A tyrosine on a helix near the N-terminus marks this site on the target, DNA polymerase-3 subunit epsilon from Hydrogenobacter (the sequence may be a single domain). The binder is a helical minibinder of 94 residues. All structures and binding outcomes here are computed, and none has been measured.

Target: MILLDRCIRYVYERVYGERFYRCNWDVDLNLTVSDTTFVVCDTETTGLDIKKDEPIAIGALKIRALHLDLSEKFYRLLKPKKLPDRSSIEIHGITPSDLTSVYTQEDVGKDLLNFAKGSVLVGYFFHFDLEMIRKLLKDLCPSIFLPYFIDVLDLYPGEKPSDMESMLSALGIPLSARHSALEDAYMTALIFLKLIKPYEKKKLKAVPLRVL

Starting design: MRRKERKKREYLRKLREIKREIREFQKREFTLDELIESILERASELLEVLREMREAGLEDDPELQEEKFEVGDELFKLLPKLSEMRRERERRRR

A model of the two together, with the target as the first chain:
């Protein structure tokens, strides 16, 4: 599994050269899990259709030495790339308090790369968030973002719960009010820290890592 | 000089053939194993051309660079489908 992903990533390194490293970074897979920096990401979107929908917020948190580093938080509300048409009138009828500070997708992409550099990414159903992050990065570099990541679903023993709330319940983690990508990233970080514990002293290459 | 120009045309032809093969594969139905095999075969062919270009001193040629990037872009279009099909197989094994 990871061998195919590493092969594909190698091809892209050779094809794109320096362009690849504008959006990607190396990770030493011989590091122990406890020595690895993880960045837990979650996105809020206009919907669940990878092709049609866009990110509207991104939250991320950093884990060092398997401790959540709450001094480093990442949260951005995103300015839509295209001018809204009739659907923007319906949005204007709602006054969300979260929209007082809005960033361009390009600015968020740059900031996210700086925040995440050197890390292994972590998420819940991360394939979806990865595609949304790639949309943020499209204008900064070719759409060739291939980070190492862990999906907490791949760490879960046995039958996977149907949603995050069910997984939190199964793991005995109290559910807080979930209103933002940052709060969902926090819940995912708690899930990750519980599920990664058996790997604490193992090398990163022994964890179910993905690139795709 | 004529030899280097002939080599350049050869590498352009090989890159365009790889790109065409990726596009033709996308038009067919395939299993996950067929997709993996196709990606690995196209990747191997591409890496070999790139190695030959470097040995011939053509690695920095603007036209070859552009074609190389186009092949990479086409191969990238297969990756979302690969990810989707792997997740589907993993669900069925439960």
């Amino acid at each position: 599994m990871i061998l195919l992903d590493r092969c594909i990533r190698y091809v892209y390194e050779r094809v794109y050269g320096e362009r690849f490293y504008r959006c990607n970074w190396d990770v030493d897979l011989n590091l122990t899990v406890s020595d690895t920096t993880f960045v837990v990401c979650d996105t809020e979107t206009t919907g669940l259709d990878i092709k049609k929908d866009e990110p509207i917020a991104i939250g991320a948190l950093k884990i060092r030495a398997l401790h959540l580093d709450l001094s480093e938080k990442f949260y951005r509300l995103l300015k839509p790339k295209k001018l809204p048409d009739r659907s923007s009138i319906e949005i204007h009828g709602i006054t969300p308090s979260d929209l007082t500070s809005v960033y361009t997708q390009e600015d968020v992409g740059k900031d996210l790369l700086n925040f995440a550099k050197g890390s292994v990414l972590v998420g819940y159903f991360f394939h979806f968030d990865l595609e949304m992050i790639r949309k943020l990065l499209k204008d900064l570099c070719p759409s060739i973002f291939l980070p190492y990541f862990i999906d907490v679903l791949d760490l879960y023993p046995g039958e996977k719960p149907s949603d995050m709330e069910s997984m939190l319940s199964a793991l005995g983690i109290p559910l807080s009010a979930r209103h933002s990508a940052l709060e969902d990233a926090y819940m995912t970080a708690l899930i990750f820290l519980k599920l990664i514990k058996p790997y604490e002293k193992k090398k990163l290459k022994a964890v179910p890592l993905r690139v795709l | 000089m004529r030899r280097k120009e002939r080599k350049k045309r050869e590498y352009l032809r090989k890159l365009r053939e790889i790109k065409r093969e990726i596009r033709e594969f996308q038009k067919r139905e395939f299993t996950l194993d067929e997709l993996i095999e196709s990606i690995l075969e196209r990747a191997s062919e591409l890496l070999e051309v790139l190695r030959e270009m470097r040995e011939a001193g053509l690695e920095d040629d603007p036209e070859l660079q552009e074609e190389k990037f186009e092949v990479g872009d086409e191969l990238f279009k297969l990756l979302p489908k690969l990810s989707e099909m792997r997740r589907e197989r993993e669900r069925r094994r439960r």

That tyrosine is the target's Y12, on a greasy surface shared with L4, I8, V11, V15 and Y16. Binder helices 2 and 3 lie against this surface, and helix 3 runs on toward the target's charged D154 and R210. Every substitution is in the binder, and each mutant is made from, and compared with, the current lead, at first the starting design.

With L40S, K68V and F76Y, predicted affinity is much lower. On helix 2, S40 all but loses the leucine's contact with target L4. On helix 3, V68 still touches target V15 but cannot make the lysine's hydrogen bond to its backbone. Y76 gains hydrogen bonds to target R134 and the F145 backbone, apparently too little compensation. The starting design stays.

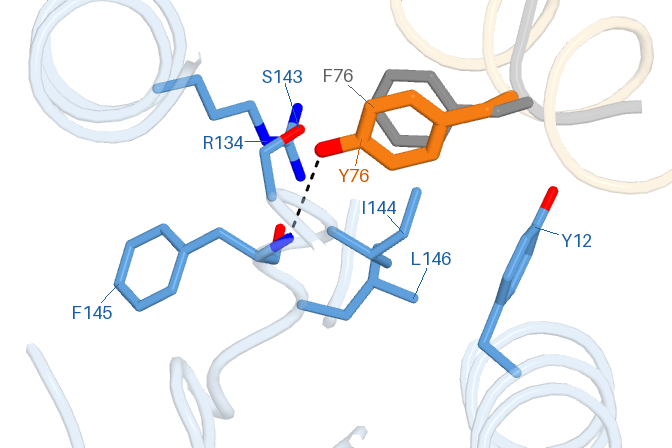
F76Y beside target Y12, R134 and S143 to L146, with the old side chain gray, the new one orange and target residues blue. Here and below, any dashes link polar atoms that lie close in one sampled model; the description keeps to bonds found in a majority of the models.

The A43G, D73F mutant is expected to be a stronger binder and becomes the current lead. Position 43 only grazes target V11, before and after. F73 gives up the aspartate's side-chain hydrogen bond to target Y16 but keeps the backbone one. Nearby, binder F69 gains a backbone hydrogen bond to Y16, while L75 meets target Y12 and F76 meets target R134. Helix 3 may be seating better, though neither substitution can be credited alone.

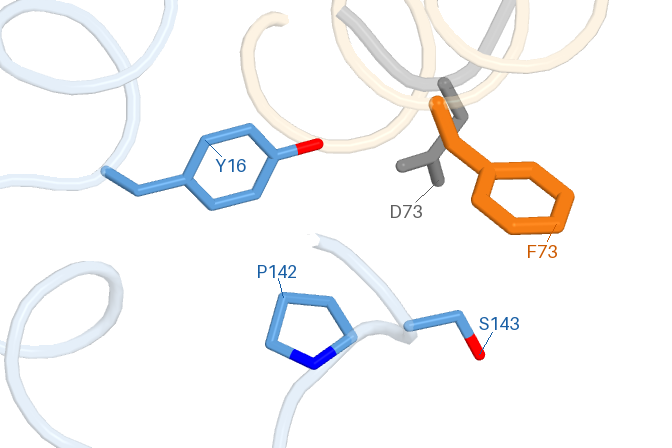
D73F with target Y16, P142 and S143.

R28G, F73E and F76H are predicted to be tolerated, with little change. Loop position 28 makes no lasting target contact either way, and E73 only brushes target Y16. H76 touches less than the phenylalanine did, yet retains target Y12 and I144 and the backbone hydrogen bond to Y12. Neither phenylalanine seems essential here. The current lead is kept.

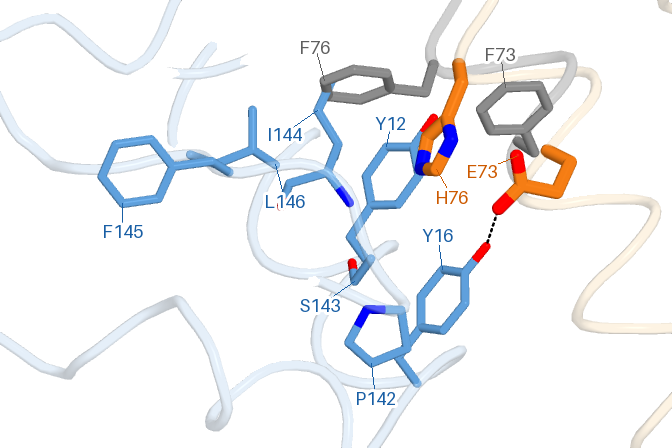
F76H and F73E near target Y12, Y16 and P142 to L146.

F76P with R93E makes the modelled interaction much weaker, and both are dropped. Position 93 stays clear of the target. P76 loses the backbone hydrogen bond to target Y12, and the binder shifts, rearranging the contacts of helix 2. Proline lacks an amide hydrogen and tends to bend helices, making it the likelier cause.

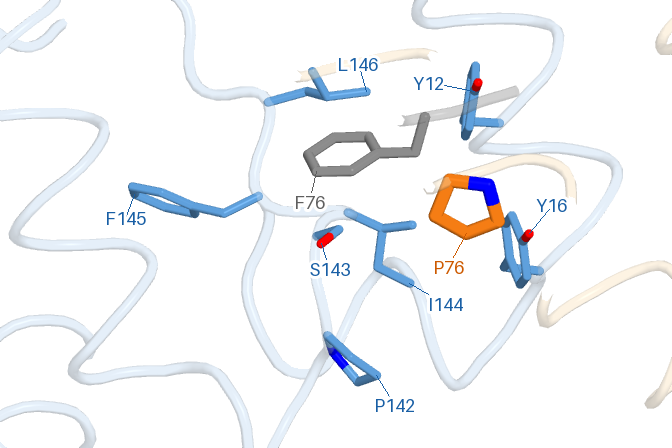
F76P among target Y12, Y16 and P142 to L146.

L40I, L82E and R87V are predicted to be severely damaging and are set aside. The original residues rest on target L4, L212 and H127, respectively. The mutant has no reliable placement, so its contacts cannot be read, but a glutamate in place of L82 could be costly beside a hydrophobic partner.

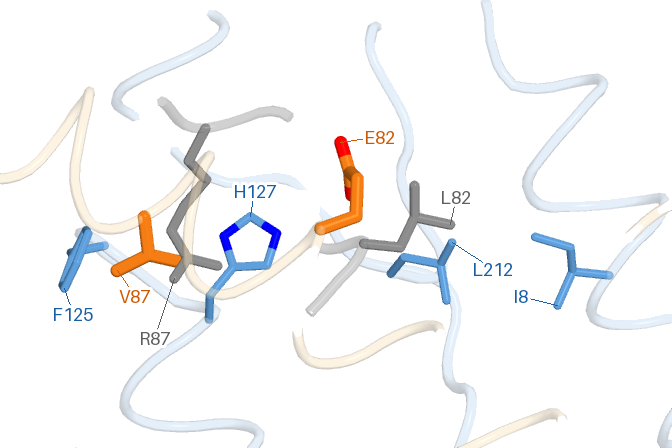
R87V and L82E overlaid on the earlier pose, with target I8, F125, H127 and L212.

For G72F, P80Y and R87E, predicted affinity falls sharply, and the current lead stands. No dependable binding arrangement emerges. Binder G72 sits close enough to target Y12 for a backbone hydrogen bond, so a ring may not fit there. The other substitutions also disturb contacts, those of P80 with target E131 and R87 with target H127.

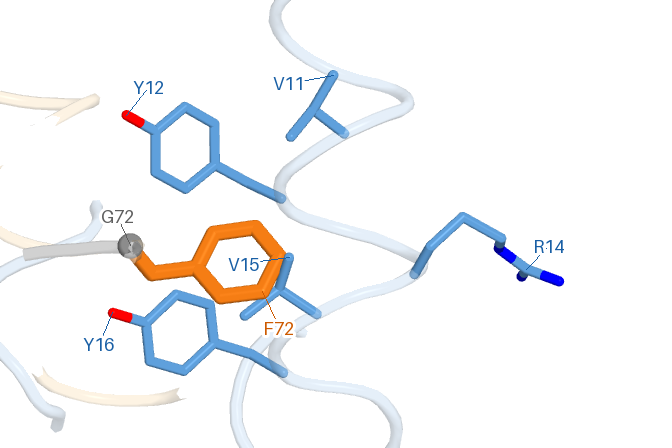
G72F overlaid on the earlier pose, with target V11, Y12, R14, V15 and Y16.

The L50I, L79I, R86F mutant is expected to be a far weaker binder and is discarded. I50 still meets target V15, but I79 scarcely reaches target I8, Y12 and L212, against which the leucine nestled. F86 forfeits the salt bridge to target D5. The binder moves, and G72 and L75 lose hold of target Y12. Isoleucine, branched near the backbone, may fill the space at 79 poorly.

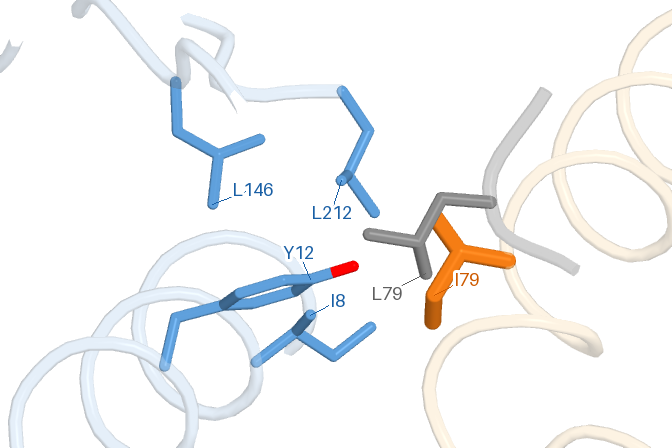
L79I with target I8, Y12, L146 and L212.

I39F and G72W are predicted to be highly damaging, so neither is kept. Binder I39 had leaned on target I8, and G72 had hydrogen-bonded to target Y12; now the complex cannot be modelled with confidence. Crowding at 72 would fit both this and G72F, although the larger residue at 39 may contribute.

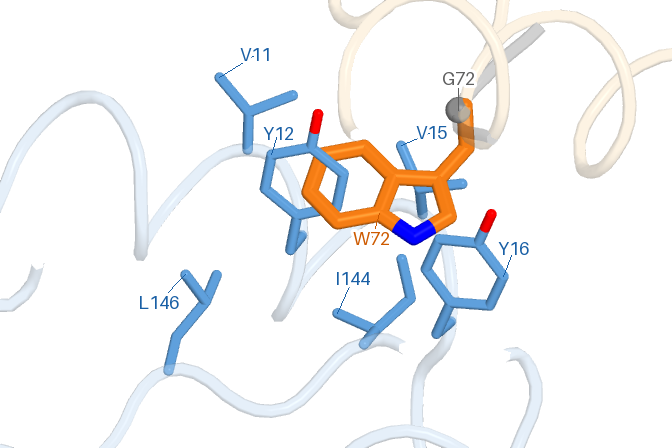
G72W overlaid on the earlier pose, with target V11, Y12, V15, Y16, I144 and L146.

After F76S and R86T, predicted affinity is about the same, and the current lead remains. S76 preserves the backbone hydrogen bond to target Y12 and the contact with I144. T86 trades the salt bridge with target D5 for a touch on M1, and no longer holds a positive charge near target R210. Binder L82 and S83 gain packing on target L4 and L212, perhaps offsetting the losses.

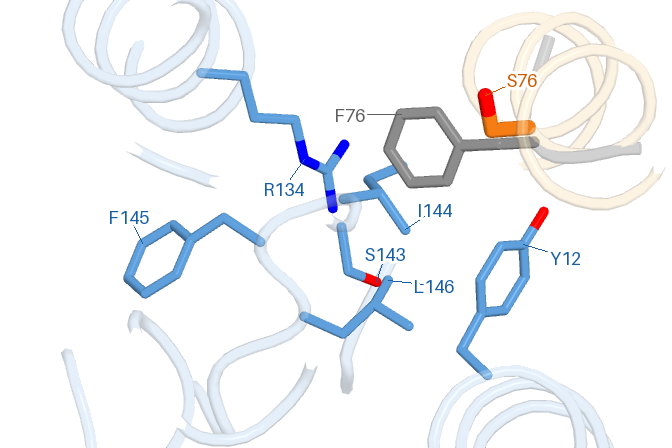
F76S with target Y12, R134 and S143 to L146.

The modelled interaction gets far weaker with K68E and L82V, which are not carried forward. No convincing pose remains to inspect. Glutamate cannot replace the lysine as a hydrogen-bond donor to the target's V15 backbone, and valine may be too short to reach target L212 as L82 did.

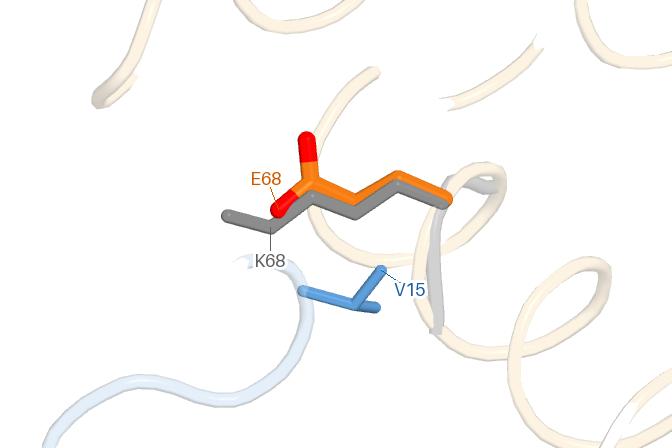
K68E overlaid on the earlier pose, beside target V15.

R86K with E90R gives much lower predicted affinity, leaving the current lead in place. R86 had paired with target D5, and E90 with target R210. In a displaced pose, K86 bonds to the backbone of target R14 and V15, R90 finds no regular partner, and binder F69 and F73 lose their bonds to target Y16. Since R86T was tolerated, the charge reversal near R210 is the stronger suspect.

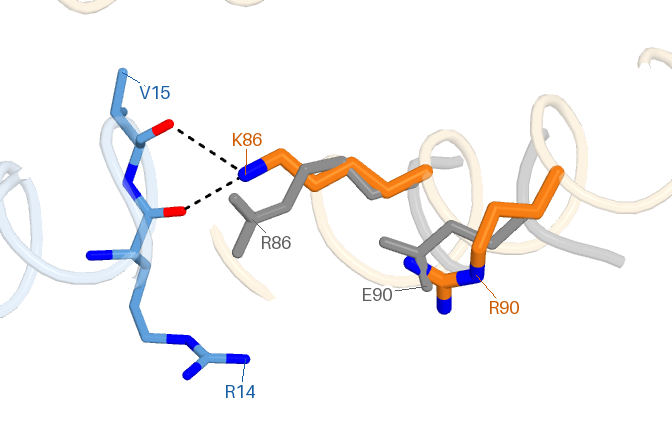
R86K and E90R with target R14 and V15, the old binder overlaid on the new pose.

L79F, S83N and R94Q are predicted to be advantageous, and this mutant becomes the current lead. F79 keeps the leucine's partners, target I8, Y12 and L212, and may fill that hydrophobic space more fully. N83 retains the serine's hydrogen bond to the target's L212 backbone, adds one to R210 and lies against H127. In the terminal loop, Q94 meets target K160, which arginine would tend to repel. Binder F73 also settles onto target Y16, S143 and I144, while F76 loses some packing.

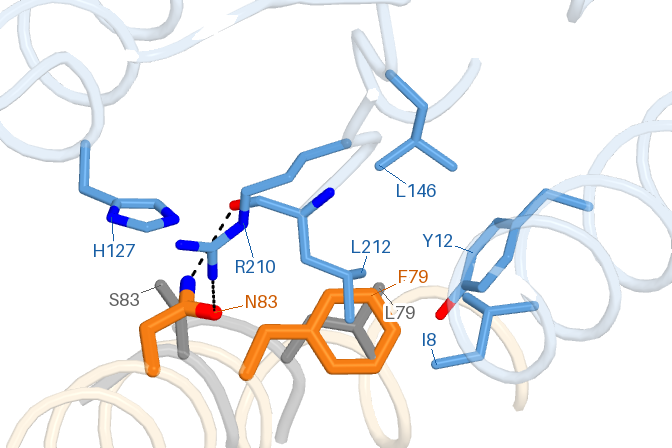
L79F and S83N with target I8, Y12, H127, L146, R210 and L212.

L40V and R87K leave the modelled interaction essentially unchanged and are not adopted. V40 hardly reaches target L4. In the current lead, R87 forms salt bridges with target D151 and D154 but also sits near the like-charged R210. K87 exchanges all this for a hydrogen bond to target H127, possibly an even trade.

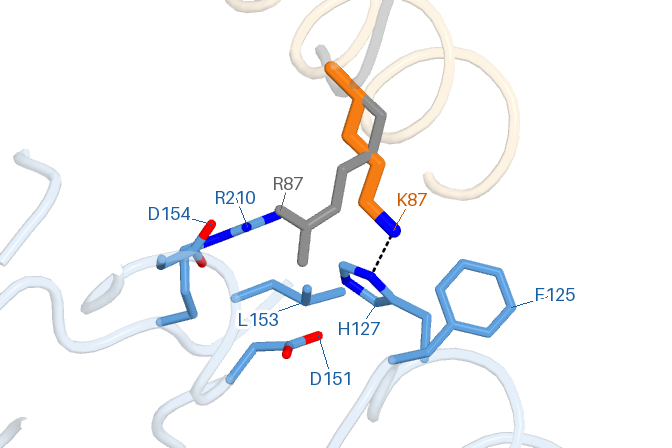
R87K with target F125, H127, D151, L153, D154 and R210.

With L75D and F79V, the design is expected to be a much weaker binder, and the current lead holds. D75 hydrogen-bonds to target Y12 where leucine packed against it. V79 keeps target L212 but loses I8 and Y12, and binder G72 loses its bond to Y12. A new polar contact seems a poor replacement for hydrophobic cover on this tyrosine.

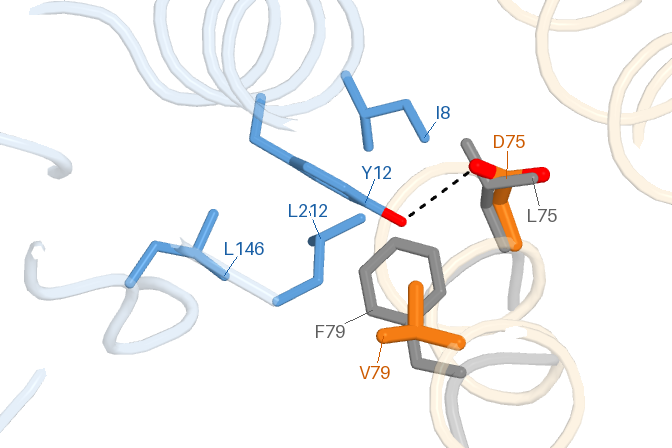
F79V and L75D with target I8, Y12, L146 and L212.

Predicted affinity is higher with L40A, F69Y and F76A, and all are carried forward. A40 largely lets go of target L4. On helix 3, Y69 keeps the phenylalanine's contacts with target V15, Y16 and R19 and adds a hydrogen bond to R19, as its hydroxyl allows. A76 loses target R134 but retains I144 and the backbone bond to Y12. Binder F79 now reaches target L146, and P80 meets target I50 and E131, perhaps because alanine leaves more room.

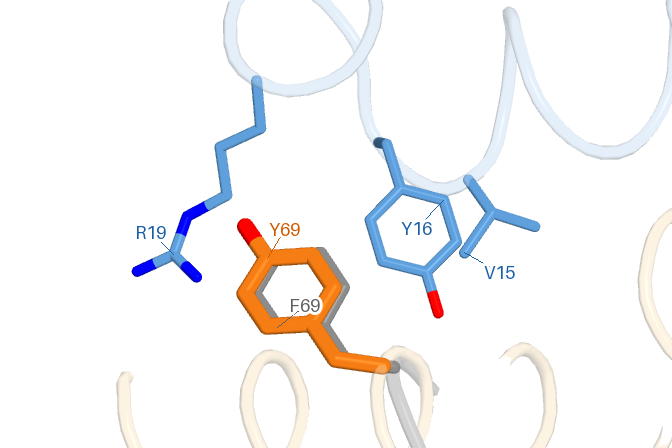
F69Y with target V15, Y16 and R19.

This last mutant is the best overall, with a confidently modelled interface and much higher predicted affinity than the start. It carries L40A, A43G, F69Y, D73F, F76A, L79F, S83N and R94Q.

Final design: MRRKERKKREYLRKLREIKREIREFQKREFTLDELIESIAERGSELLEVLREMREAGLEDDPELQEEKYEVGFELAKLFPKLNEMRRERERRRQ

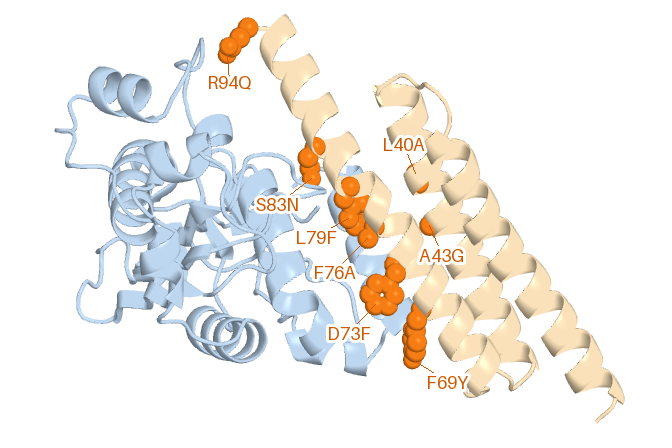
The final complex, with the target pale blue, the binder pale orange and side chains that differ from the start as orange spheres.

The predictions favor close hydrophobic cover of the target's Y12 helix, though substitutions were always tested in groups and single-position preferences are inferences. On binder helix 2, I36, I39, L46, L47 and L50 provide nonpolar contacts. Helix 3 does best with glycine at 72, leucine at 75 and phenylalanine at 79 around target Y12, and with lysine at 68, tyrosine at 69 and leucine at 82 facing target V15, R19 and L4. Asparagine at 83 suits the target's C-terminal end. Positions 40 and 76 can be small, while 73, 86 and 87 allow some variation. The models argue against bulk at 72, proline at 76, isoleucine or valine at 79, acidic residues at 68, 75 or 82, and a positive charge at 90.